# An antibody Fv against an HPr family phosphocarrier protein

## The starting design

The starting design was an antibody Fv that sat with its heavy-chain loops against an HPr family phosphocarrier protein from Eubacteriales. All structures and binding changes described here were computed by a model, not measured.

Target sequence: MIEIQVKINSTEEALRIVKEADKLDNDVDFMNGRVMVDAKSVIGVLSSDFSKPCKIVLLAERSDPGVETFIQTIQDNILKMEDTKR

Starting design: VH: EVQLVESGGGLVQPGGSLRLSCAASGFNLGYHAMHWVRQAPGKGLEWVAATRPLRGSTTYADSVKGRFTISADTSKNTAYLQMNSLRAEDTAVYYCARGRGQRSGAPSYWGQGTLVTVSS VL: DIQMTQSPSSLSASVGDRVTITCRASQSINNYLAWYQQKPGKAPKLLIYSASSLRSGVPSRFSGSRSGTDFTLTISSLQPEDFATYYCQQSYRGPTFGQGTKVEIK

Structure prediction before any mutation:
């Protein structure tokens, strides 16, 4: 399981994150404060307040297909990343 | 490589019970939505149930609510479908499938199915 | 329940033909629509997800489109291996499948 703290500065960045998350088969959650929504949901993510802390919870191993590409694609938005084995 | 293998199908009388198993290999079952989809002989596909194992959420088709229970054991990398109060219209090949995230995500990998026949 | 009305129920076509299959949702499902191919005795195979996104390894002759609640699967030039039954499936809320379209050799 991979937890990624992110900074989202625009609607365009949020939409890119949603689009890239939707390419994964793994479950991906988006946390905004205490609220958790599906990171693949445009409506769910865009309804969030990006001035609050944002975190992506990627239910995956680093070696799972597409995961490295996802991380690389959003790396400019990453503040901190933690890999927790489950 | 991703594999899903269903087992536990067979002949059962109306009103009976049966438990299907879906053994997953090549991926962590807890990281994916898992689905059961059935197909009656000569008929189309019907979605039955889904679970997100680590989130614990479950959803069911109206036709099976209250009779079927989907579950998963992540330590065994296996999903289950407990089928109770079986009816003739439940006769079908039952497929296990791995979803694409969201609670209702589209299944991308499928097993080869197990046949359940409900008949006197 | 969101109902998916798929048409036609069957069609006959020749190799090289352009084939079009339509699926209509009973309510808005955004782009949460998938297309599957199924051959006799085999499990379904995902072709298209999110209405128009082609799954990796699926030939480019397959395409999907959306106009409101109407969705279309197109095979631009039918090949011998494309004779199968095709299903649409919404994934917006409690997944439901269309009734299927059987594509047969003429």
């Amino acid at each position: 399981m991979i937890e990624i703290q992110v900074k989202i500065n625009s609607t365009e960045e949020a939409l890119r994150i949603v689009k890239e998350a939707d390419k994964l088969d793994n479950d991906v959650d988006f946390m905004n404060g205490r609220v958790m929504v599906d990171a693949k949901s445009v409506i769910g993510v865009l309804s969030s307040d990006f001035s609050k802390p944002c975190k992506i919870v990627l239910l995956a191993e680093r070696s799972d297909p597409g995961v490295e590409t996802f991380i690389q694609t959003i790396q400019d938005n990453i503040l901190k990343m933690e890999d927790t084995k489950r | 490589e991703v594999q899903l293998v269903e087992s536990g199908g067979g002949l059962v009388q109306p009103g009976g019970s049966l438990r299907l198993s879906c053994a997953a290999s090549g991926f962590n079952l807890g990281y994916h939505a898992m689905h059961w989809v059935r197909q009656a002989p000569g008929k189309g596909l019907e979605w039955v149930a889904a679970t997100r194992p680590l989130r614990g959420s479950t959803t069911y088709a109206d036709s099976v609510k209250g009779r079927f229970t989907i579950s998963a054991d992540t330590s065994k990398n296996t999903a289950y479908l407990q089928m109770n109060s079986l009816r003739a219209e439940d006769t079908a090949v039952y497929y296990c499938a791995r979803g694409r995230g969201q609670r209702s995500g589209a299944p991308s990998y499928w097993g080869q199915g197990t046949l359940v026949t409900v008949s006197s | 329940d969101i109902q998916m009305t798929q048409s036609p129920s069957s069609l006959s076509a020749s190799v090289g033909d352009r084939v079009t299959i339509t699926c209509r949702a009973s309510q808005s499902i955004n782009n949460y629509l998938a297309w599957y191919q199924q051959k006799p005795g085999k499990a379904p195979k995902l072709l298209i997800y999110s209405a128009s996104s082609l799954r990796s390894g699926v030939p480019s002759r397959f395409s999907g489109s959306r106009s409101g609640t109407d969705f279309t699967l197109t095979i631009s030039s039918l090949q011998p291996e494309d004779f199968a039954t095709y299903y649409c499936q919404q994934s917006y809320r409690g997944p439901t499948f269309g009734q299927g379209t059987k594509v047969e050799i003429k």

Numbering runs sequentially along each chain rather than following an antibody scheme. Binder residues are labelled heavy or light, and unlabelled residues are the target's.

The site was an acidic patch of loops, strands and helix. In CDR-H1, heavy Tyr31 lay against Met1, Leu59, Ala60 and Glu61, while heavy His32 rested on Asp25 and Asn26. In CDR-H2, heavy Arg52 formed a salt bridge with Asp27, and heavy Arg55 with Asp29. CDR-H3 gathered around Asp25, which paired with heavy Arg98 and heavy Arg100, the latter also reaching Asp22.

## Trial 1: heavy R55Y

When heavy R55Y was introduced into the starting design, predicted binding improved greatly. The arginine had formed a salt bridge with Asp29. The tyrosine hydrogen-bonded to the same aspartate and lay against both it and Met36, probably gaining by combining a polar tip with a nonpolar ring. Elsewhere, the backbones of heavy Ala33 and heavy Gly101 bonded to Asp27, while heavy Tyr31 let go of Glu61. This variant became the running best.

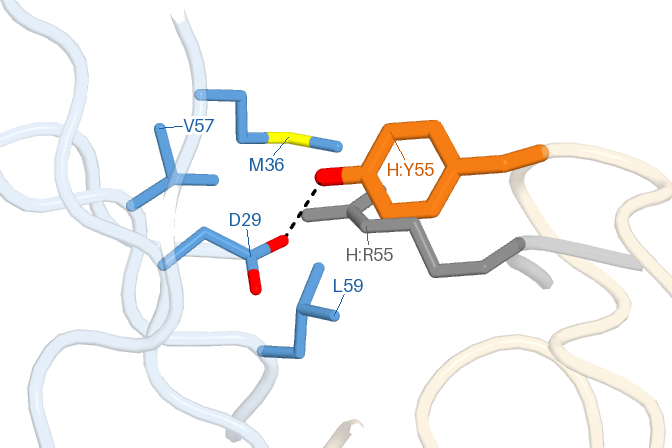
Heavy R55Y near Asp29, Met36, Val57 and Leu59, with the old side chain gray, the new one orange and target residues blue. Each close-up shows one of several predicted models, with close polar atoms joined by dashes; only those that persist from model to model count as bonds in the text.

## Trial 2: heavy Y31E and heavy R52N

The variant with heavy Y31E and heavy R52N was built from the running best and was predicted to be much the weaker binder. Heavy Tyr31 had covered Met1, Leu59, Ala60 and Arg86, and heavy Arg52 had paired with Asp27 and Asp29. The variant could not be placed reliably, so its contacts were unknown. Trading a ring for a carboxylate and removing a positive charge could each hurt on an acidic surface, but this trial could not separate them.

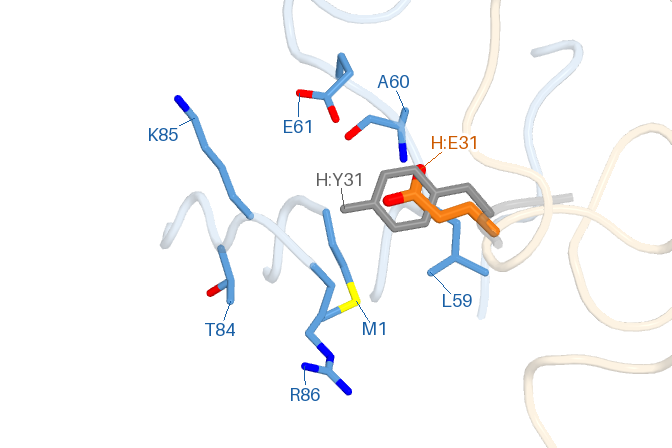
Heavy Y31E, laid onto the earlier design's pose, near Met1, Leu59, Ala60, Glu61 and Arg86.

## Trial 3: heavy S104T

In silico, the heavy S104T variant's affinity was on par with the running best. The CDR-H3 serine had bonded to Asp38 through its backbone, whereas threonine, larger by a methyl group, leaned on Lys40. Neither contact seemed decisive, and serine stayed.

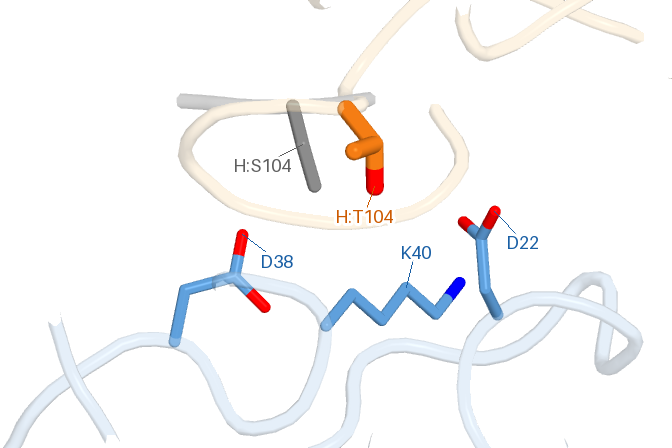
Heavy S104T with Asp22, Asp38 and Lys40.

## Trial 4: heavy N28Y and light N30S

When heavy N28Y and light N30S were introduced together, predicted binding improved. Heavy Asn28, in CDR-H1, had hydrogen-bonded to the backbone of Arg86, and the tyrosine lay against that residue instead. Light Asn30, in CDR-L1, had only grazed Ile43, and the serine made no lasting contact. Aromatic rings pack well against arginine, but neither replacement was tested alone, so the credit belonged to the pair. Both were carried forward.

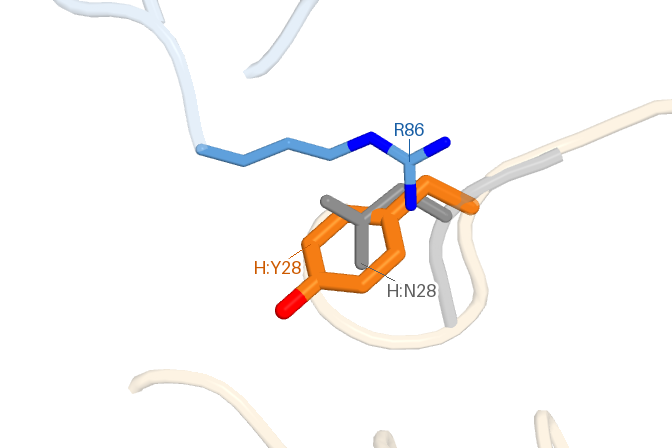
Heavy N28Y beside Arg86.

## Trial 5: heavy S104N

The heavy S104N variant was modelled as neither stronger nor weaker than the running best. The serine's hydrogen bond to Asp38 disappeared, and asparagine found no regular partner. Heavy Arg103 settled against Asp38 and heavy Tyr31 against Arg86, perhaps compensating. The replacement was not kept.

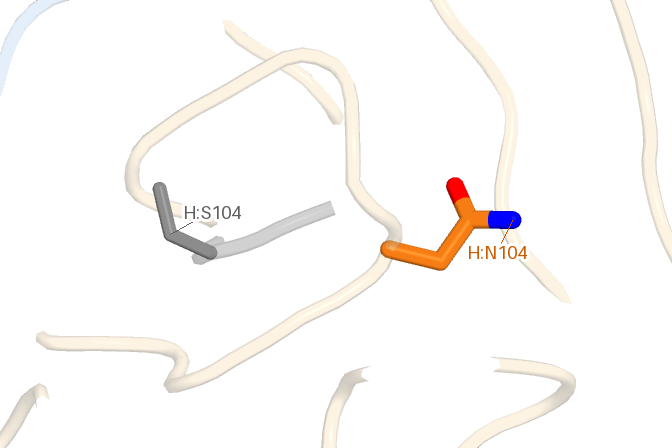
Heavy S104N, with the old binder laid onto the new pose and no target residue close enough to draw.

## Trial 6: heavy Y31W

The computed affinity of the heavy Y31W variant declined relative to the running best. Tryptophan still covered Met1, Leu59 and Ala60, and extended to Glu61 and Arg86. However, the tyrosine's hydrogen bond to the Met1 backbone was gone, as was the bond between heavy Ala33 and Asp27. Broader coverage apparently could not substitute for a well-placed hydrogen bond, and tyrosine stayed.

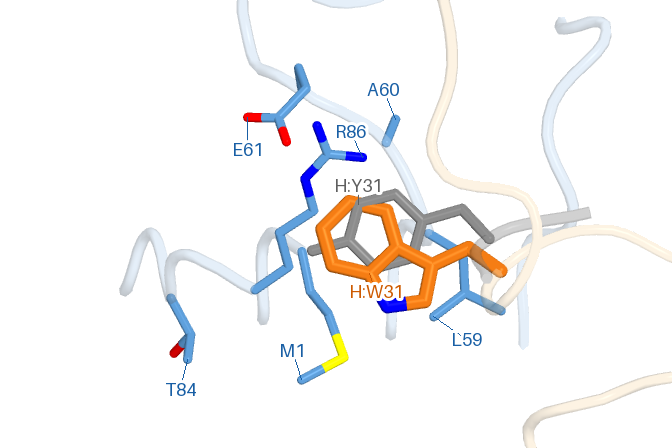
Heavy Y31W among Met1, Leu59, Ala60, Glu61, Thr84 and Arg86.

## Trial 7: heavy S104R and light S50R

When heavy S104R and light S50R were introduced into the running best, predicted binding fell sharply. In CDR-L2, light Arg50 turned the serine's hydrogen bond with Asp22 into a salt bridge, while heavy Arg104 lost the serine's bond to Asp38. The backbone bonds from heavy Ala33 and heavy Gly101 to Asp27 also broke. The long side chains may have disturbed the fit despite their complementary charge, although neither could be blamed individually. Both were discarded.

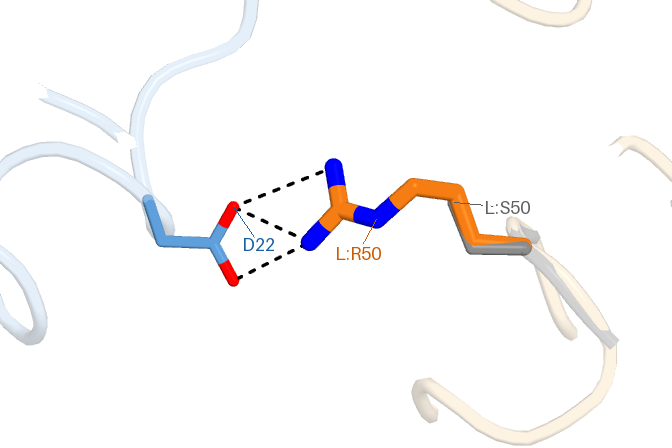
Light S50R beside Asp22, with the old binder laid onto the new pose.

## Trial 8: heavy Y31D

The heavy Y31D variant was predicted to bind far more weakly than the running best, and no dependable placement emerged. Aspartate lacks both the ring that covered Met1, Leu59 and Ala60 and the hydroxyl available to the Met1 backbone. It would also bring negative charge near Glu61. The results with glutamate, tryptophan and aspartate all suggested a site suited to tyrosine's combination of ring and hydroxyl.

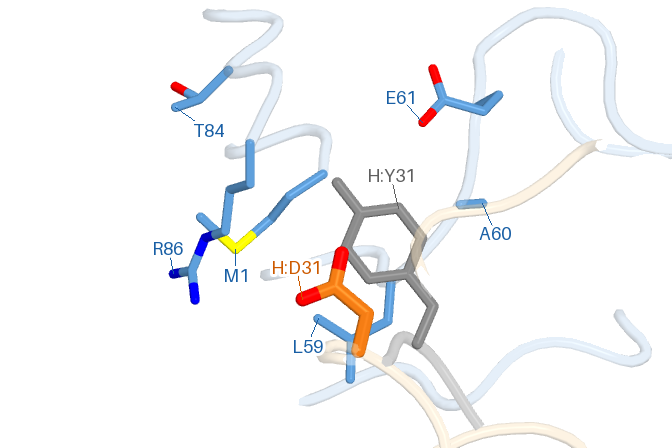
Heavy Y31D with Met1, Leu59, Ala60, Glu61, Thr84 and Arg86.

## Trial 9: heavy R52N

In silico, affinity with heavy R52N alone was level with the running best. The salt bridges to Asp27 and Asp29 vanished, and asparagine did not engage the target. The binder repositioned, bringing heavy Val2 onto Pro65 and heavy Arg98 to the Asp25 backbone. The salt bridges thus seemed dispensable, which pointed to heavy Y31E as the likelier cause of the loss in trial 2. The running best was unchanged.

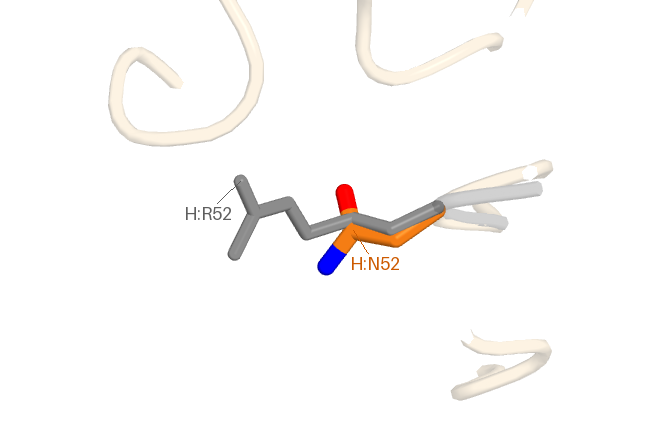
Heavy R52N, with the old binder laid onto the new pose and no target residue within drawing range.

## Trial 10: heavy P107V

When heavy P107V was introduced into the running best, modelled binding improved. Neither proline nor valine at this CDR-H3 position made lasting contact with the target, but heavy Arg98 gained a hydrogen bond to the Asp25 backbone. Proline restricts backbone geometry, so its removal may have let the loop settle more favorably. The valine was kept.

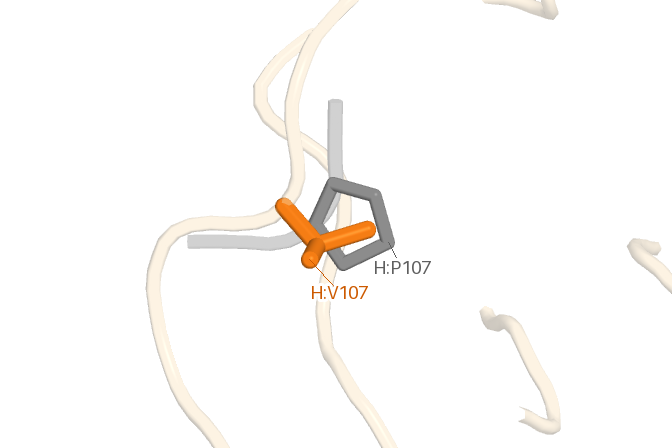
Heavy P107V, with no target residue near enough to show.

## Trial 11: heavy R52Y

The heavy R52Y variant was built from the running best and was predicted to be the stronger binder. Like asparagine, tyrosine gave up the salt bridges to Asp27 and Asp29 without gaining a regular partner. The binder moved: heavy Val2 met Pro65, heavy Arg100 lay against Asp25, and the heavy Gln102 backbone bonded to Asp27. Heavy Tyr55 lost its bond to Asp29 and its contact with Met36. The benefit was presumably indirect, though the contacts did not clearly explain why tyrosine outdid asparagine. This variant became the running best.

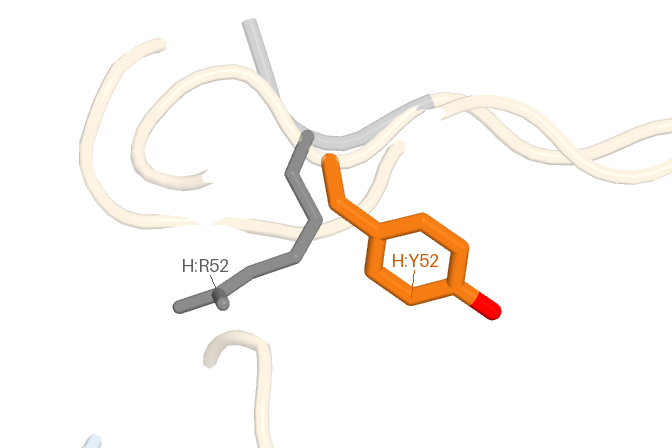
Heavy R52Y, with the old binder laid onto the new pose and no target residue close enough to appear.

## Trial 12: heavy Q102D

The computed affinity of the heavy Q102D variant fell far below the running best. Aspartate preserved the glutamine's backbone bond to Asp27 but placed a negative charge near Asp22. Neighboring heavy Arg103 lost its hold on Asp27 and the Val28 backbone. Charge repulsion probably unsettled this part of CDR-H3, and glutamine stayed.

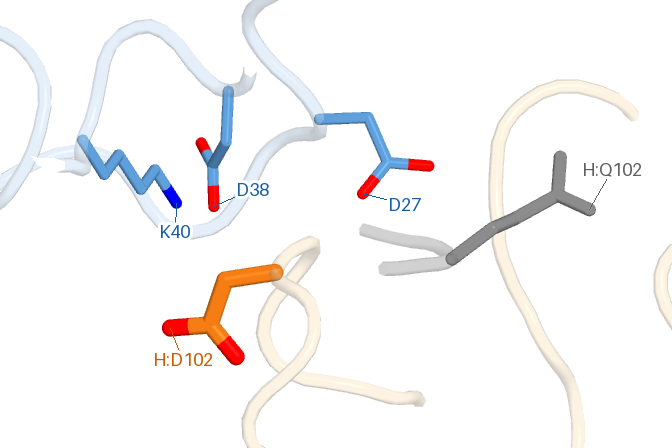
Heavy Q102D near Asp27, Asp38 and Lys40, with the old binder laid onto the new pose.

## Trial 13: heavy G99D

When heavy G99D was introduced, predicted binding declined steeply from the running best. The CDR-H3 glycine had only brushed Asp25, and aspartate made no persistent contact. Heavy Arg100 and heavy Arg103 even gained interactions, so the contacts did not explain the loss. Added negative charge or reduced backbone freedom may have been responsible. Glycine was retained.

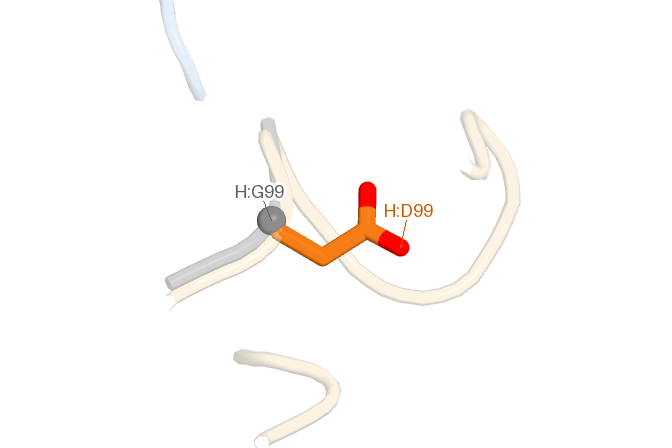
Heavy G99D, with no target residue close enough to draw.

## Trial 14: heavy G101L

The heavy G101L variant was modelled as a much weaker binder than the running best. Glycine had skimmed Asp25, Asn26 and Asp27, whereas leucine pressed against Asp27 and bonded to it through its backbone. Meanwhile, heavy His32 left Asn26, and heavy Arg100 lost its bond to the Asp22 backbone and its packing against Asp25. A bulky nonpolar group probably hindered the close approach to this polar loop, and it was not kept.

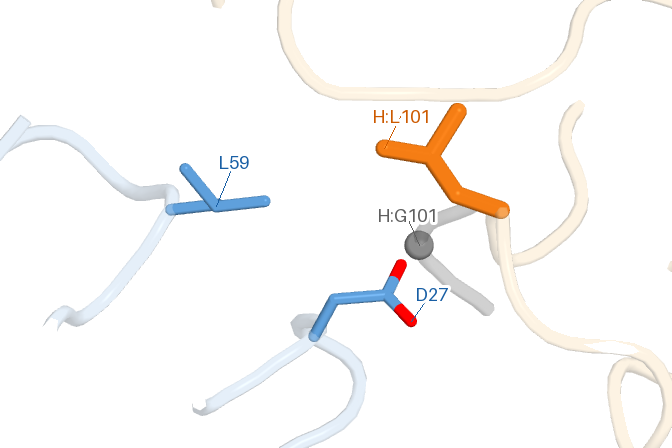
Heavy G101L by Asp27 and Leu59, with the old binder laid onto the new pose.

## Trial 15: heavy R100Y

In silico, the heavy R100Y variant's affinity dropped far below the running best. Although close to the like charge of Lys40, the arginine had formed a salt bridge with Asp25 and bonded to the backbones of Asp22 and Leu24. Tyrosine bonded to the backbones of Lys23 and Leu24 and lay against Leu24 and Asp25, but could not supply the charge. Light Tyr49 also lost contact with Asp22. Arginine's charge and multiple hydrogen-bond donors seemed to matter here, and it stayed.

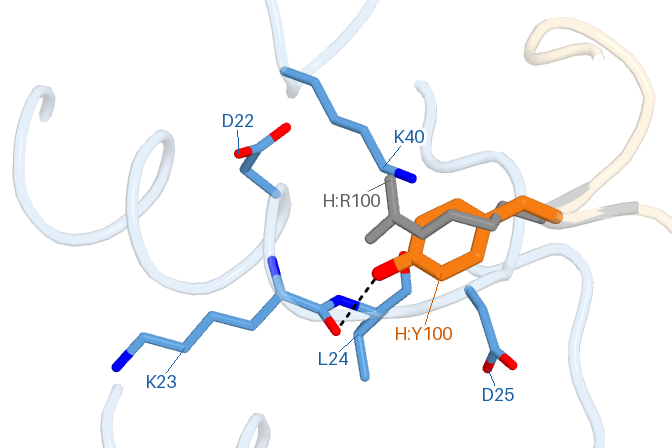
Heavy R100Y among Asp22, Lys23, Leu24, Asp25 and Lys40.

## Trial 16: heavy Y109L

When heavy Y109L was introduced into the running best, predicted binding held steady. This tyrosine at the end of CDR-H3 had made only glancing contact with Asp25 and Pro65, and leucine engaged neither. Heavy Arg98 traded its bond to the Asp25 backbone for a salt bridge with that residue, apparently an even exchange. The replacement was not adopted.

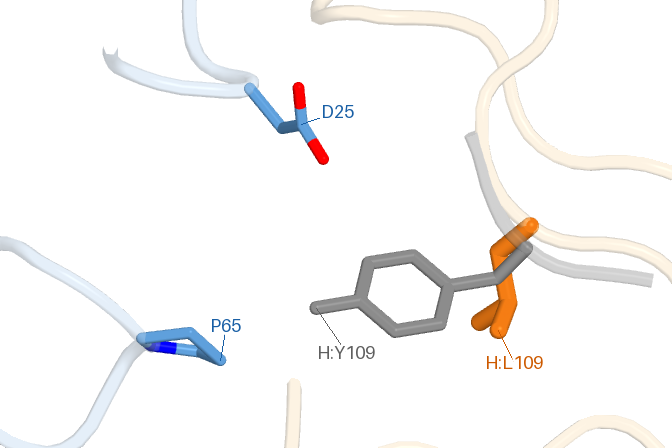
Heavy Y109L with Asp25 and Pro65.

## Trial 17: heavy Y109V

The heavy Y109V variant was predicted to be neither stronger nor weaker than the running best. Valine also gave up the faint contacts with Asp25 and Pro65, and heavy Arg98 made the same exchange. The ring seemed to contribute little at this peripheral position, and the running best stood.

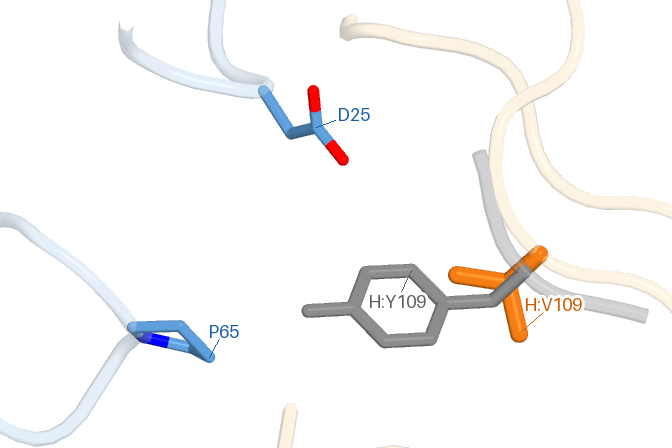
Heavy Y109V near Asp25 and Pro65.

## The final design

The overall best came from trial 11 and carried heavy N28Y, R52Y, R55Y and P107V, together with light N30S. Its interface was modelled with confidence, and its predicted binding was far better than the starting design's.

Final design: VH: EVQLVESGGGLVQPGGSLRLSCAASGFYLGYHAMHWVRQAPGKGLEWVAATYPLYGSTTYADSVKGRFTISADTSKNTAYLQMNSLRAEDTAVYYCARGRGQRSGAVSYWGQGTLVTVSS VL: DIQMTQSPSSLSASVGDRVTITCRASQSISNYLAWYQQKPGKAPKLLIYSASSLRSGVPSRFSGSRSGTDFTLTISSLQPEDFATYYCQQSYRGPTFGQGTKVEIK

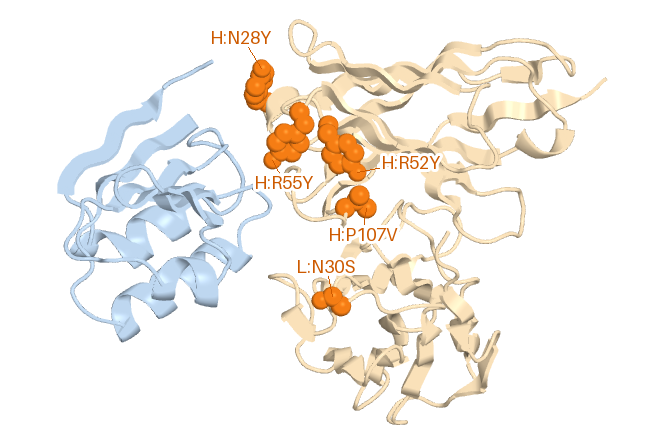
The whole final complex, with the target pale blue, the binder pale orange and side chains that differ from the start as orange spheres.

## What this target wants from a binder

The predictions favored arginines at particular places along the acidic patch. Heavy Arg100 engaged Asp25 and the nearby backbone, while heavy Arg103 paired with Asp29 and Asp38 and also held Asp27 and the Val28 backbone. Heavy Arg98 and light Arg55 converged on Asp25, and light Tyr49 held Asp22. Of these, only heavy Arg100 was tested by replacement.

At the neighboring, less polar patch, the predictions favored heavy Tyr31, covering Met1, Leu59 and Ala60 and bonding to the Met1 backbone. Heavy Tyr28 extended this surface to Glu61 and Arg86. Tyrosine was also preferred to arginine at heavy 52 and 55, and valine to proline at heavy 107, although none of these held the target directly in the final model. Heavy 104 tolerated small polar residues, and heavy 109 tolerated aliphatic ones.

The predictions argued against acidic side chains at heavy 31, 99 and 102, tryptophan at heavy 31, and bulk in place of heavy Gly101. They also gave no support to adding positive charge indiscriminately, since arginines introduced together at heavy 104 and light 50 fared far worse despite a new salt bridge.